Client: The target is an EAL domain-containing protein from Aquitalea.

Target sequence: MNPLLTRFLHTIHPAYFMEFPLWNTADGEVVGEFLKVRLASRFAPVSDAAGEPLGVLASLHAVAPGGEPIGGEVLSRLTGVSETPVVLDRFIRCLHLLNYLHGQHQDKILLLPVSVALLERVSQDHGRVFRQIVDQLAMPQLQIGFVLPADYAQQPDRLQALQQSYARHGFATYVANALSLMVSTATLDSHRSTVDGLDDGMVTKN

Starting minibinder: MSEIERVVRYLTSEELRQFTLKQTRLHREEYEVWRRNPGGPDAARIWRDLGENAPVIAELYEIWKAMQ

Computed backbone of the complex, before any changes:
Amino acid sequence: MNPLLTRFLHTIHPAYFMEFPLWNTADGEVVGEFLKVRLASRFAPVSDAAGEPLGVLASLHAVAPGGEPIGGEVLSRLTGVSETPVVLDRFIRCLHLLNYLHGQHQDKILLLPVSVALLERVSQDHGRVFRQIVDQLAMPQLQIGFVLPADYAQQPDRLQALQQSYARHGFATYVANALSLMVSTATLDSHRSTVDGLDDGMVTKN
Amino acid sequence: MSEIERVVRYLTSEELRQFTLKQTRLHREEYEVWRRNPGGPDAARIWRDLGENAPVIAELYEIWKAMQ
Repeated sequence: MNPLLTRFLHTIHPAYFMEFPLWNTADGEVVGEFLKVRLASRFAPVSDAAGEPLGVLASLHAVAPGGEPIGGEVLSRLTGVSETPVVLDRFIRCLHLLNYLHGQHQDKILLLPVSVALLERVSQDHGRVFRQIVDQLAMPQLQIGFVLPADYAQQPDRLQALQQSYARHGFATYVANALSLMVSTATLDSHRSTVDGLDDGMVTKN
Repeated sequence: MSEIERVVRYLTSEELRQFTLKQTRLHREEYEVWRRNPGGPDAARIWRDLGENAPVIAELYEIWKAMQ
């Protein structure tokens, strides 16, 4: 087990995520579990509106024991009136961060989706908790941006307040509709040859 | 099959019950009613009343009840 995952499991995980199992696979991938659903990270390169490379977007790949894909919004709905949707969203961010740091994504900004459930339940000081978590990992060159739901483009005062709050904690923000997936010709051909009718959950949706 | 059921069908009846209870703010007395006679009319009434404020809770209860 790598030293970063060991630190996470001994300090951060018990303090914030005790109910969410998380471990290495044999291949070094970090995975989690919620209600027997296997949770994994996928990364896709993205560009800004000008077409310039920006970073890698993390997305959740969630699979039930029978192999069927499960949407992340379904997992959020299961939690009823509890704080679990906020905790689950933060847990998924940490899952993505750990996989990003394990992978070969050097010199790229990590882009993390923010769920609607978290945005509806957290009223102020967005970014504070995740900043506390990141600081315990002691990664000073880590560049993190949050991807806000596209609908926030239609709520400029709300959007500005969110962006200011995240910026106070050292996080960039982007609205999802301002980003584009960067797909190589080889990747696109492979994807098209295997994806006829397939829902793999790799889209950049928030 | 509903989207919720597709996730929870892999849980045992007891795992589903415990998860559902955790997602609520049941008073101790209401919890004990469910624990003692989870398929009874008092349990059904309690969960129906909670479902008015959290429809997913009512759905989880109905799935759990169908497992009995």

Consultant: All structures and binding effects here are computational predictions, not experimental measurements.

Client: What do Ile4Leu and Val7Phe do to the binder?

Consultant: Predicted affinity decreases sharply. In the parent, both first-helix residues touch target Leu78, and Val7 also meets target Leu35, Ile70 and Leu75. The design has no reliable pose; phenylalanine may overfill this hydrophobic patch.

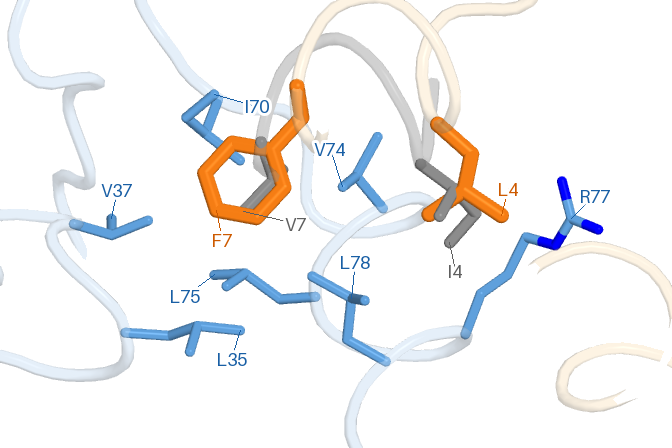
Ile4Leu and Val7Phe near target Leu35, Ile70 and Leu78, with old side chains gray, new ones orange and target residues blue. Throughout, dashed lines are the polar contacts of just the one model drawn; some don't hold up in repeat predictions, and the text doesn't count them.

Client: And Glu30Val with Asn53His?

Consultant: This design is predicted to bind much more tightly and becomes the parent. Glu30 had no steady contact, whereas valine rests against target Val81 and Ser82. Asn53 only grazed target Val81; histidine covers it and Gly80. Burying this loop probably helps, although binder Arg48 also gains a salt bridge to target Glu120.

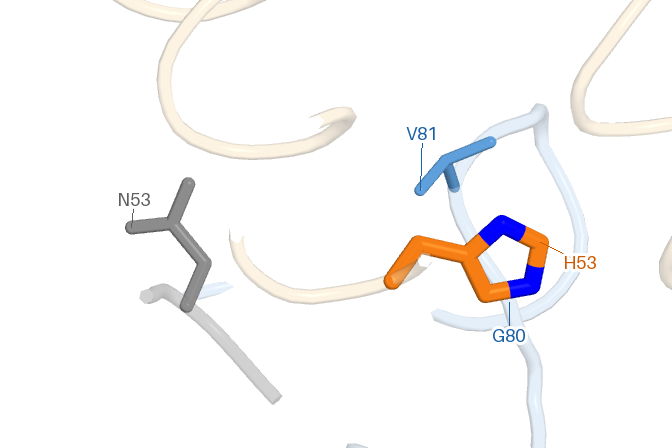
Asn53His beside target Gly80 and Val81, with the old binder superimposed on the new pose.

Client: What about Arg45Lys and Leu50Tyr?

Consultant: Predicted affinity is essentially unchanged, so the parent stays. Lysine trades arginine's hydrogen bond to the target Glu120 backbone for a salt bridge with that residue, perhaps an even exchange. Tyrosine, like leucine, only brushes target Val81.

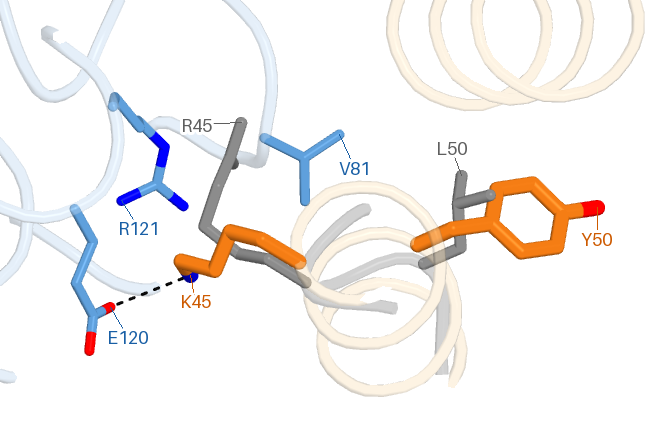
Arg45Lys and Leu50Tyr with target Val81, Glu120 and Arg121.

Client: How do Val8Phe and Val30Ile fare?

Consultant: The design is predicted to bind far more weakly. Phe8 reaches target Leu35 and Leu78, which valine did not, but binder Leu11 and Phe19 lose their respective contacts with them. The ring may displace useful neighbors. Ile30 keeps target Val81 but loses Ser82.

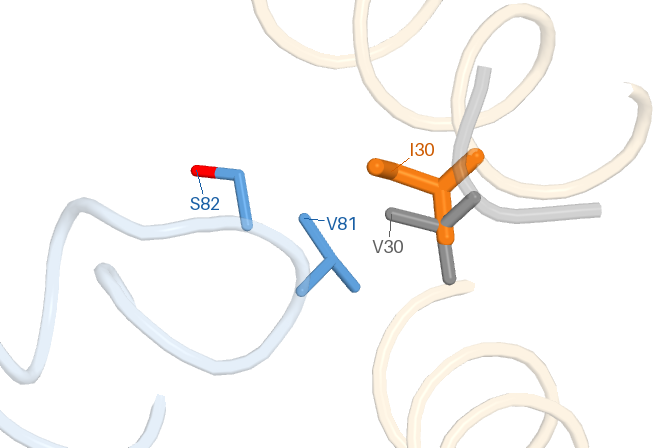
Val30Ile beside target Val81 and Ser82.

Client: Thr12Ile with Glu15Ser?

Consultant: There is a large decrease in predicted affinity, and no dependable pose. Thr12 hardly touched target Lys36, but Glu15 formed a salt bridge with it. Uncharged serine cannot replace that pairing, which may contribute.

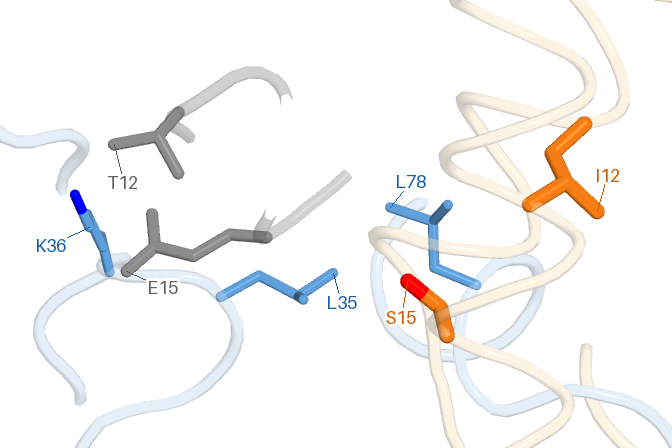
Thr12Ile and Glu15Ser near target Lys36, superimposed on the parent's pose.

Client: What happens with Glu3Gln and Asp49Phe?

Consultant: Predicted affinity decreases. Gln3 touches target Val74 just as glutamate did. Phe49 lies against target Gly80 and Arg121 but gives up aspartate's salt bridge to that arginine, plausibly a poor trade.

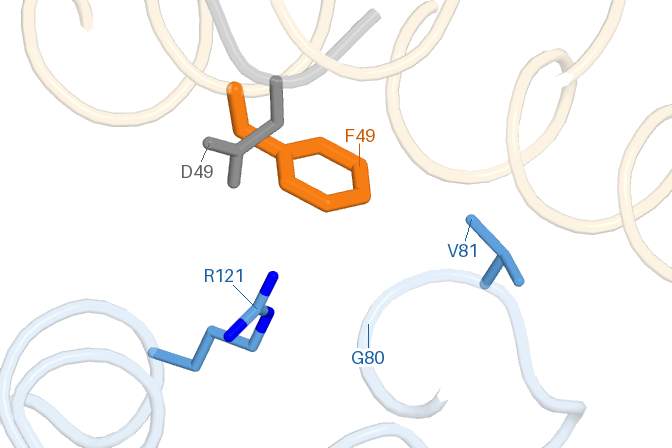
Asp49Phe with target Gly80, Val81 and Arg121.

Client: And Ile4Val plus Gln23Asn?

Consultant: Much weaker binding is predicted, with an uncertain pose. Both side chains shorten. Ile4 sat against target Leu78, which valine may reach less well, while Gln23 only skimmed target Leu78, Thr79 and Gly80.

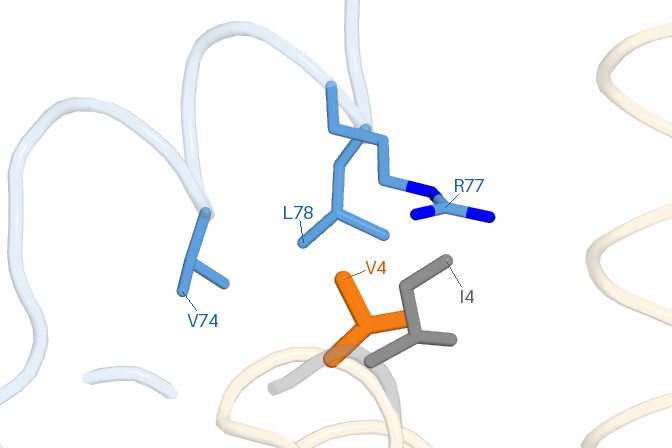
Ile4Val near target Val74, Arg77 and Leu78.

Client: What do Phe19His and Pro55Ala give?

Consultant: Predicted affinity increases, and this becomes the parent. Phe19 touched target Phe34 and Leu35; histidine keeps Leu35 and hydrogen-bonds to the target Leu78 backbone, which phenylalanine's ring cannot do. Binder Gln23 now bonds to the target Thr79 backbone, and binder Leu26 meets target Gly80 and Val81. Position 55 has no steady contact either way, but alanine could help by regularizing its helix.

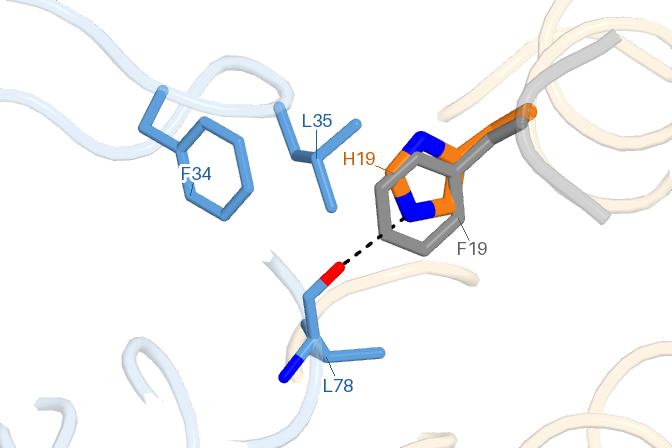
Phe19His with target Phe34, Leu35 and Leu78.

Client: How about His19Phe with His53Ser?

Consultant: The design is predicted to bind more weakly. Phe19 touches target Leu35 and Leu78 without the hydrogen bond, and the new contacts of binder Gln23 and Leu26 vanish. That supports a role for His19, but Ser53 also loses target Gly80, so the causes are entangled.

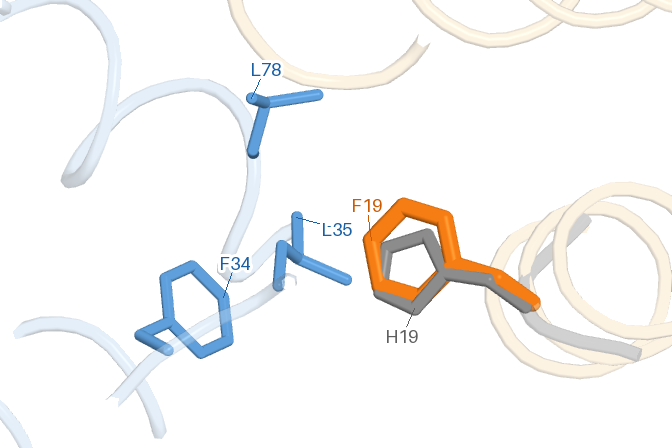
His19Phe with target Phe34, Leu35 and Leu78.

Client: Thr12Gly and Gln23His?

Consultant: Predicted affinity decreases steeply, and no convincing pose emerges. Histidine may not reproduce glutamine's bond to the target Thr79 backbone. Thr12 makes little contact, but glycine could loosen its loop.

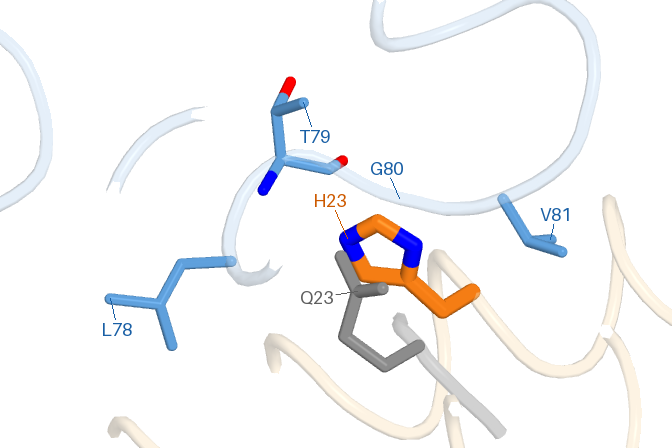
Gln23His near target Thr79 and Gly80, superimposed on the parent's pose.

Client: What comes of Tyr10Phe and Leu60Lys?

Consultant: This pair is predicted to bind far more weakly. Phe10 keeps the backbone bond to target Lys36 and touches target Ala64 and Pro65. Without tyrosine's hydroxyl, however, hydrogen bonds to target Glu68 and the Gly66 backbone disappear, a likely cost. Position 60 remains peripheral, and binder His19 loses its hydrogen bond.

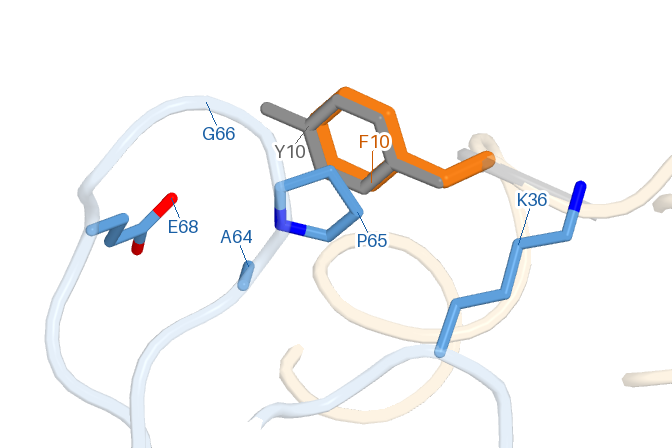
Tyr10Phe with target Lys36, Ala64, Pro65, Gly66 and Glu68.

Client: And Glu3Lys with Val7Leu?

Consultant: Predicted affinity decreases greatly. Lysine removes the salt bridge Glu3 makes with target Arg77 in this parent and brings a like charge near it. Leu7 touches the same residues as valine, though its bulk might shift the binder, whose Leu26 leaves target Gly80 and Val81.

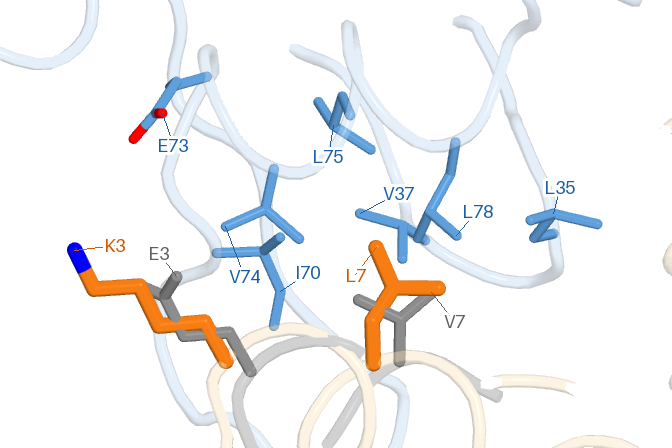
Glu3Lys and Val7Leu near target Leu35, Val37, Ile70, Val74 and Leu78.

Client: What about Val7Ala and Glu15Leu?

Consultant: Far weaker binding is predicted, without a trustworthy pose. Alanine probably underfills valine's hydrophobic site, and leucine cannot form the salt bridge to target Lys36. Either could be responsible.

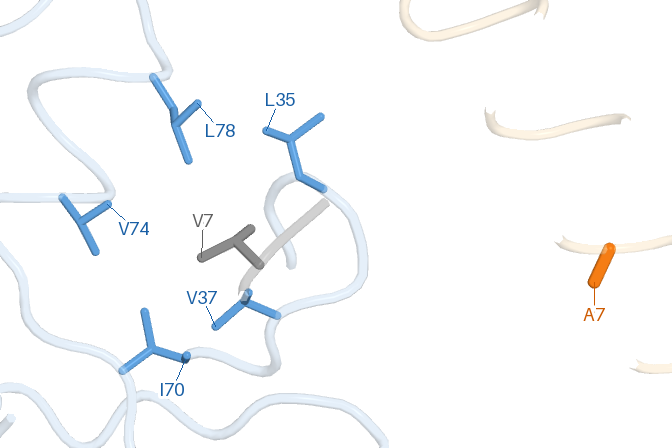
Val7Ala near target Leu35, Val37, Ile70, Val74 and Leu78, superimposed on the parent's pose.

Client: Val7Ile together with Leu50Ser?

Consultant: Predicted affinity decreases markedly. Ile7 keeps valine's contacts except target Leu35, and binder Leu26 loses target Gly80 and Val81. Position 50 stays marginal to the interface, though serine might weaken the binder's core. The contacts alone hardly explain so large a drop.

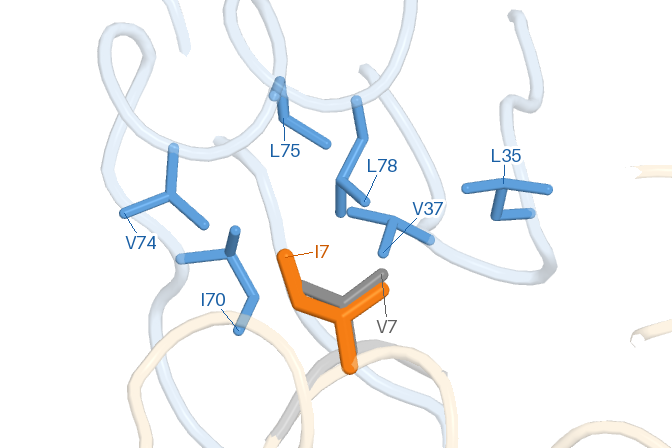
Val7Ile with target Leu35, Val37, Ile70, Val74 and Leu78.

Client: How do Glu3Thr and Gln23Glu compare?

Consultant: They give a large decrease in predicted affinity. Thr3 replaces the salt bridge to target Arg77 with a hydrogen bond. Glu23 loses the bond to the target Thr79 backbone, perhaps because a carboxylate cannot donate one as an amide can.

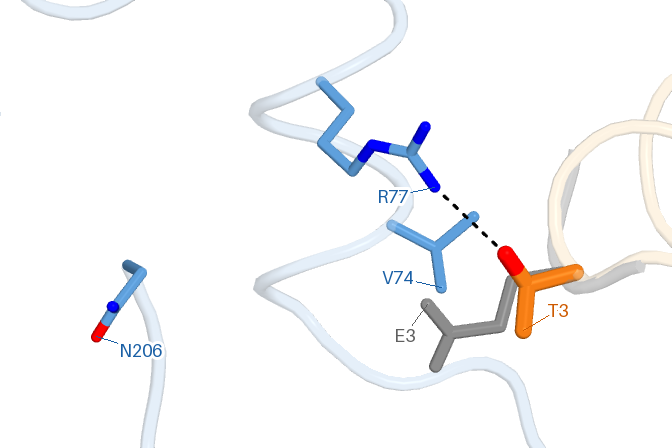
Glu3Thr near target Val74 and Arg77.

Client: And Leu26Lys with Val30Gln?

Consultant: Predicted affinity holds about level, so the parent stays. Lys26 exchanges leucine's contacts with target Gly80 and Val81 for a salt bridge to target Glu19 and a bond to the target Thr79 backbone. Gln30 retains target Val81 and Ser82, suggesting this edge accepts polar residues too.

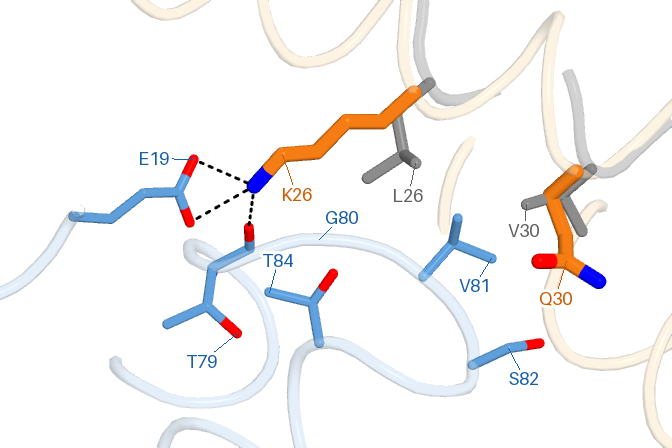
Leu26Lys and Val30Gln with target Glu19, Thr79, Gly80, Val81 and Ser82.

Client: Which design is best overall?

Consultant: The one carrying Phe19His, Glu30Val, Asn53His and Pro55Ala. It is predicted to bind much more tightly than the start, with a confidently modelled interface.

Final sequence: MSEIERVVRYLTSEELRQHTLKQTRLHREVYEVWRRNPGGPDAARIWRDLGEHAAVIAELYEIWKAMQ

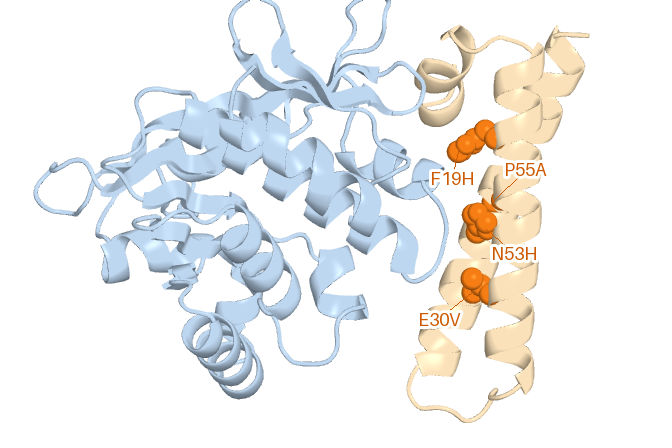
The final complex, with the target pale blue, the binder pale orange and substituted side chains as orange spheres.

Client: What does this target want from a binder?

Consultant: Substitutions came in pairs, so individual preferences are inferences. The predictions favor binder Ile4, Val7 and Leu11 on the hydrophobic patch around target Leu35 and Leu78. Valine looks best sized at position 7, as every design with a larger or smaller residue there fares much worse.

Around that patch, they favor binder side chains that hydrogen-bond to the target: Tyr10 to Gly66 and Glu68, His19 to Leu78, and Gln23 to Thr79. Acidic binder residues Glu3, Glu15 and Asp49 suit target Arg77, Lys36 and Arg121, respectively. Binder Val30 and His53 cover the target loop around Val81, where positions 26 and 30 also accept lysine and glutamine together.

The predictions argue against bulky rings at binder positions 7 and 8, removing the Tyr10 hydroxyl, replacing Gln23, and neutralizing or reversing those paired charges.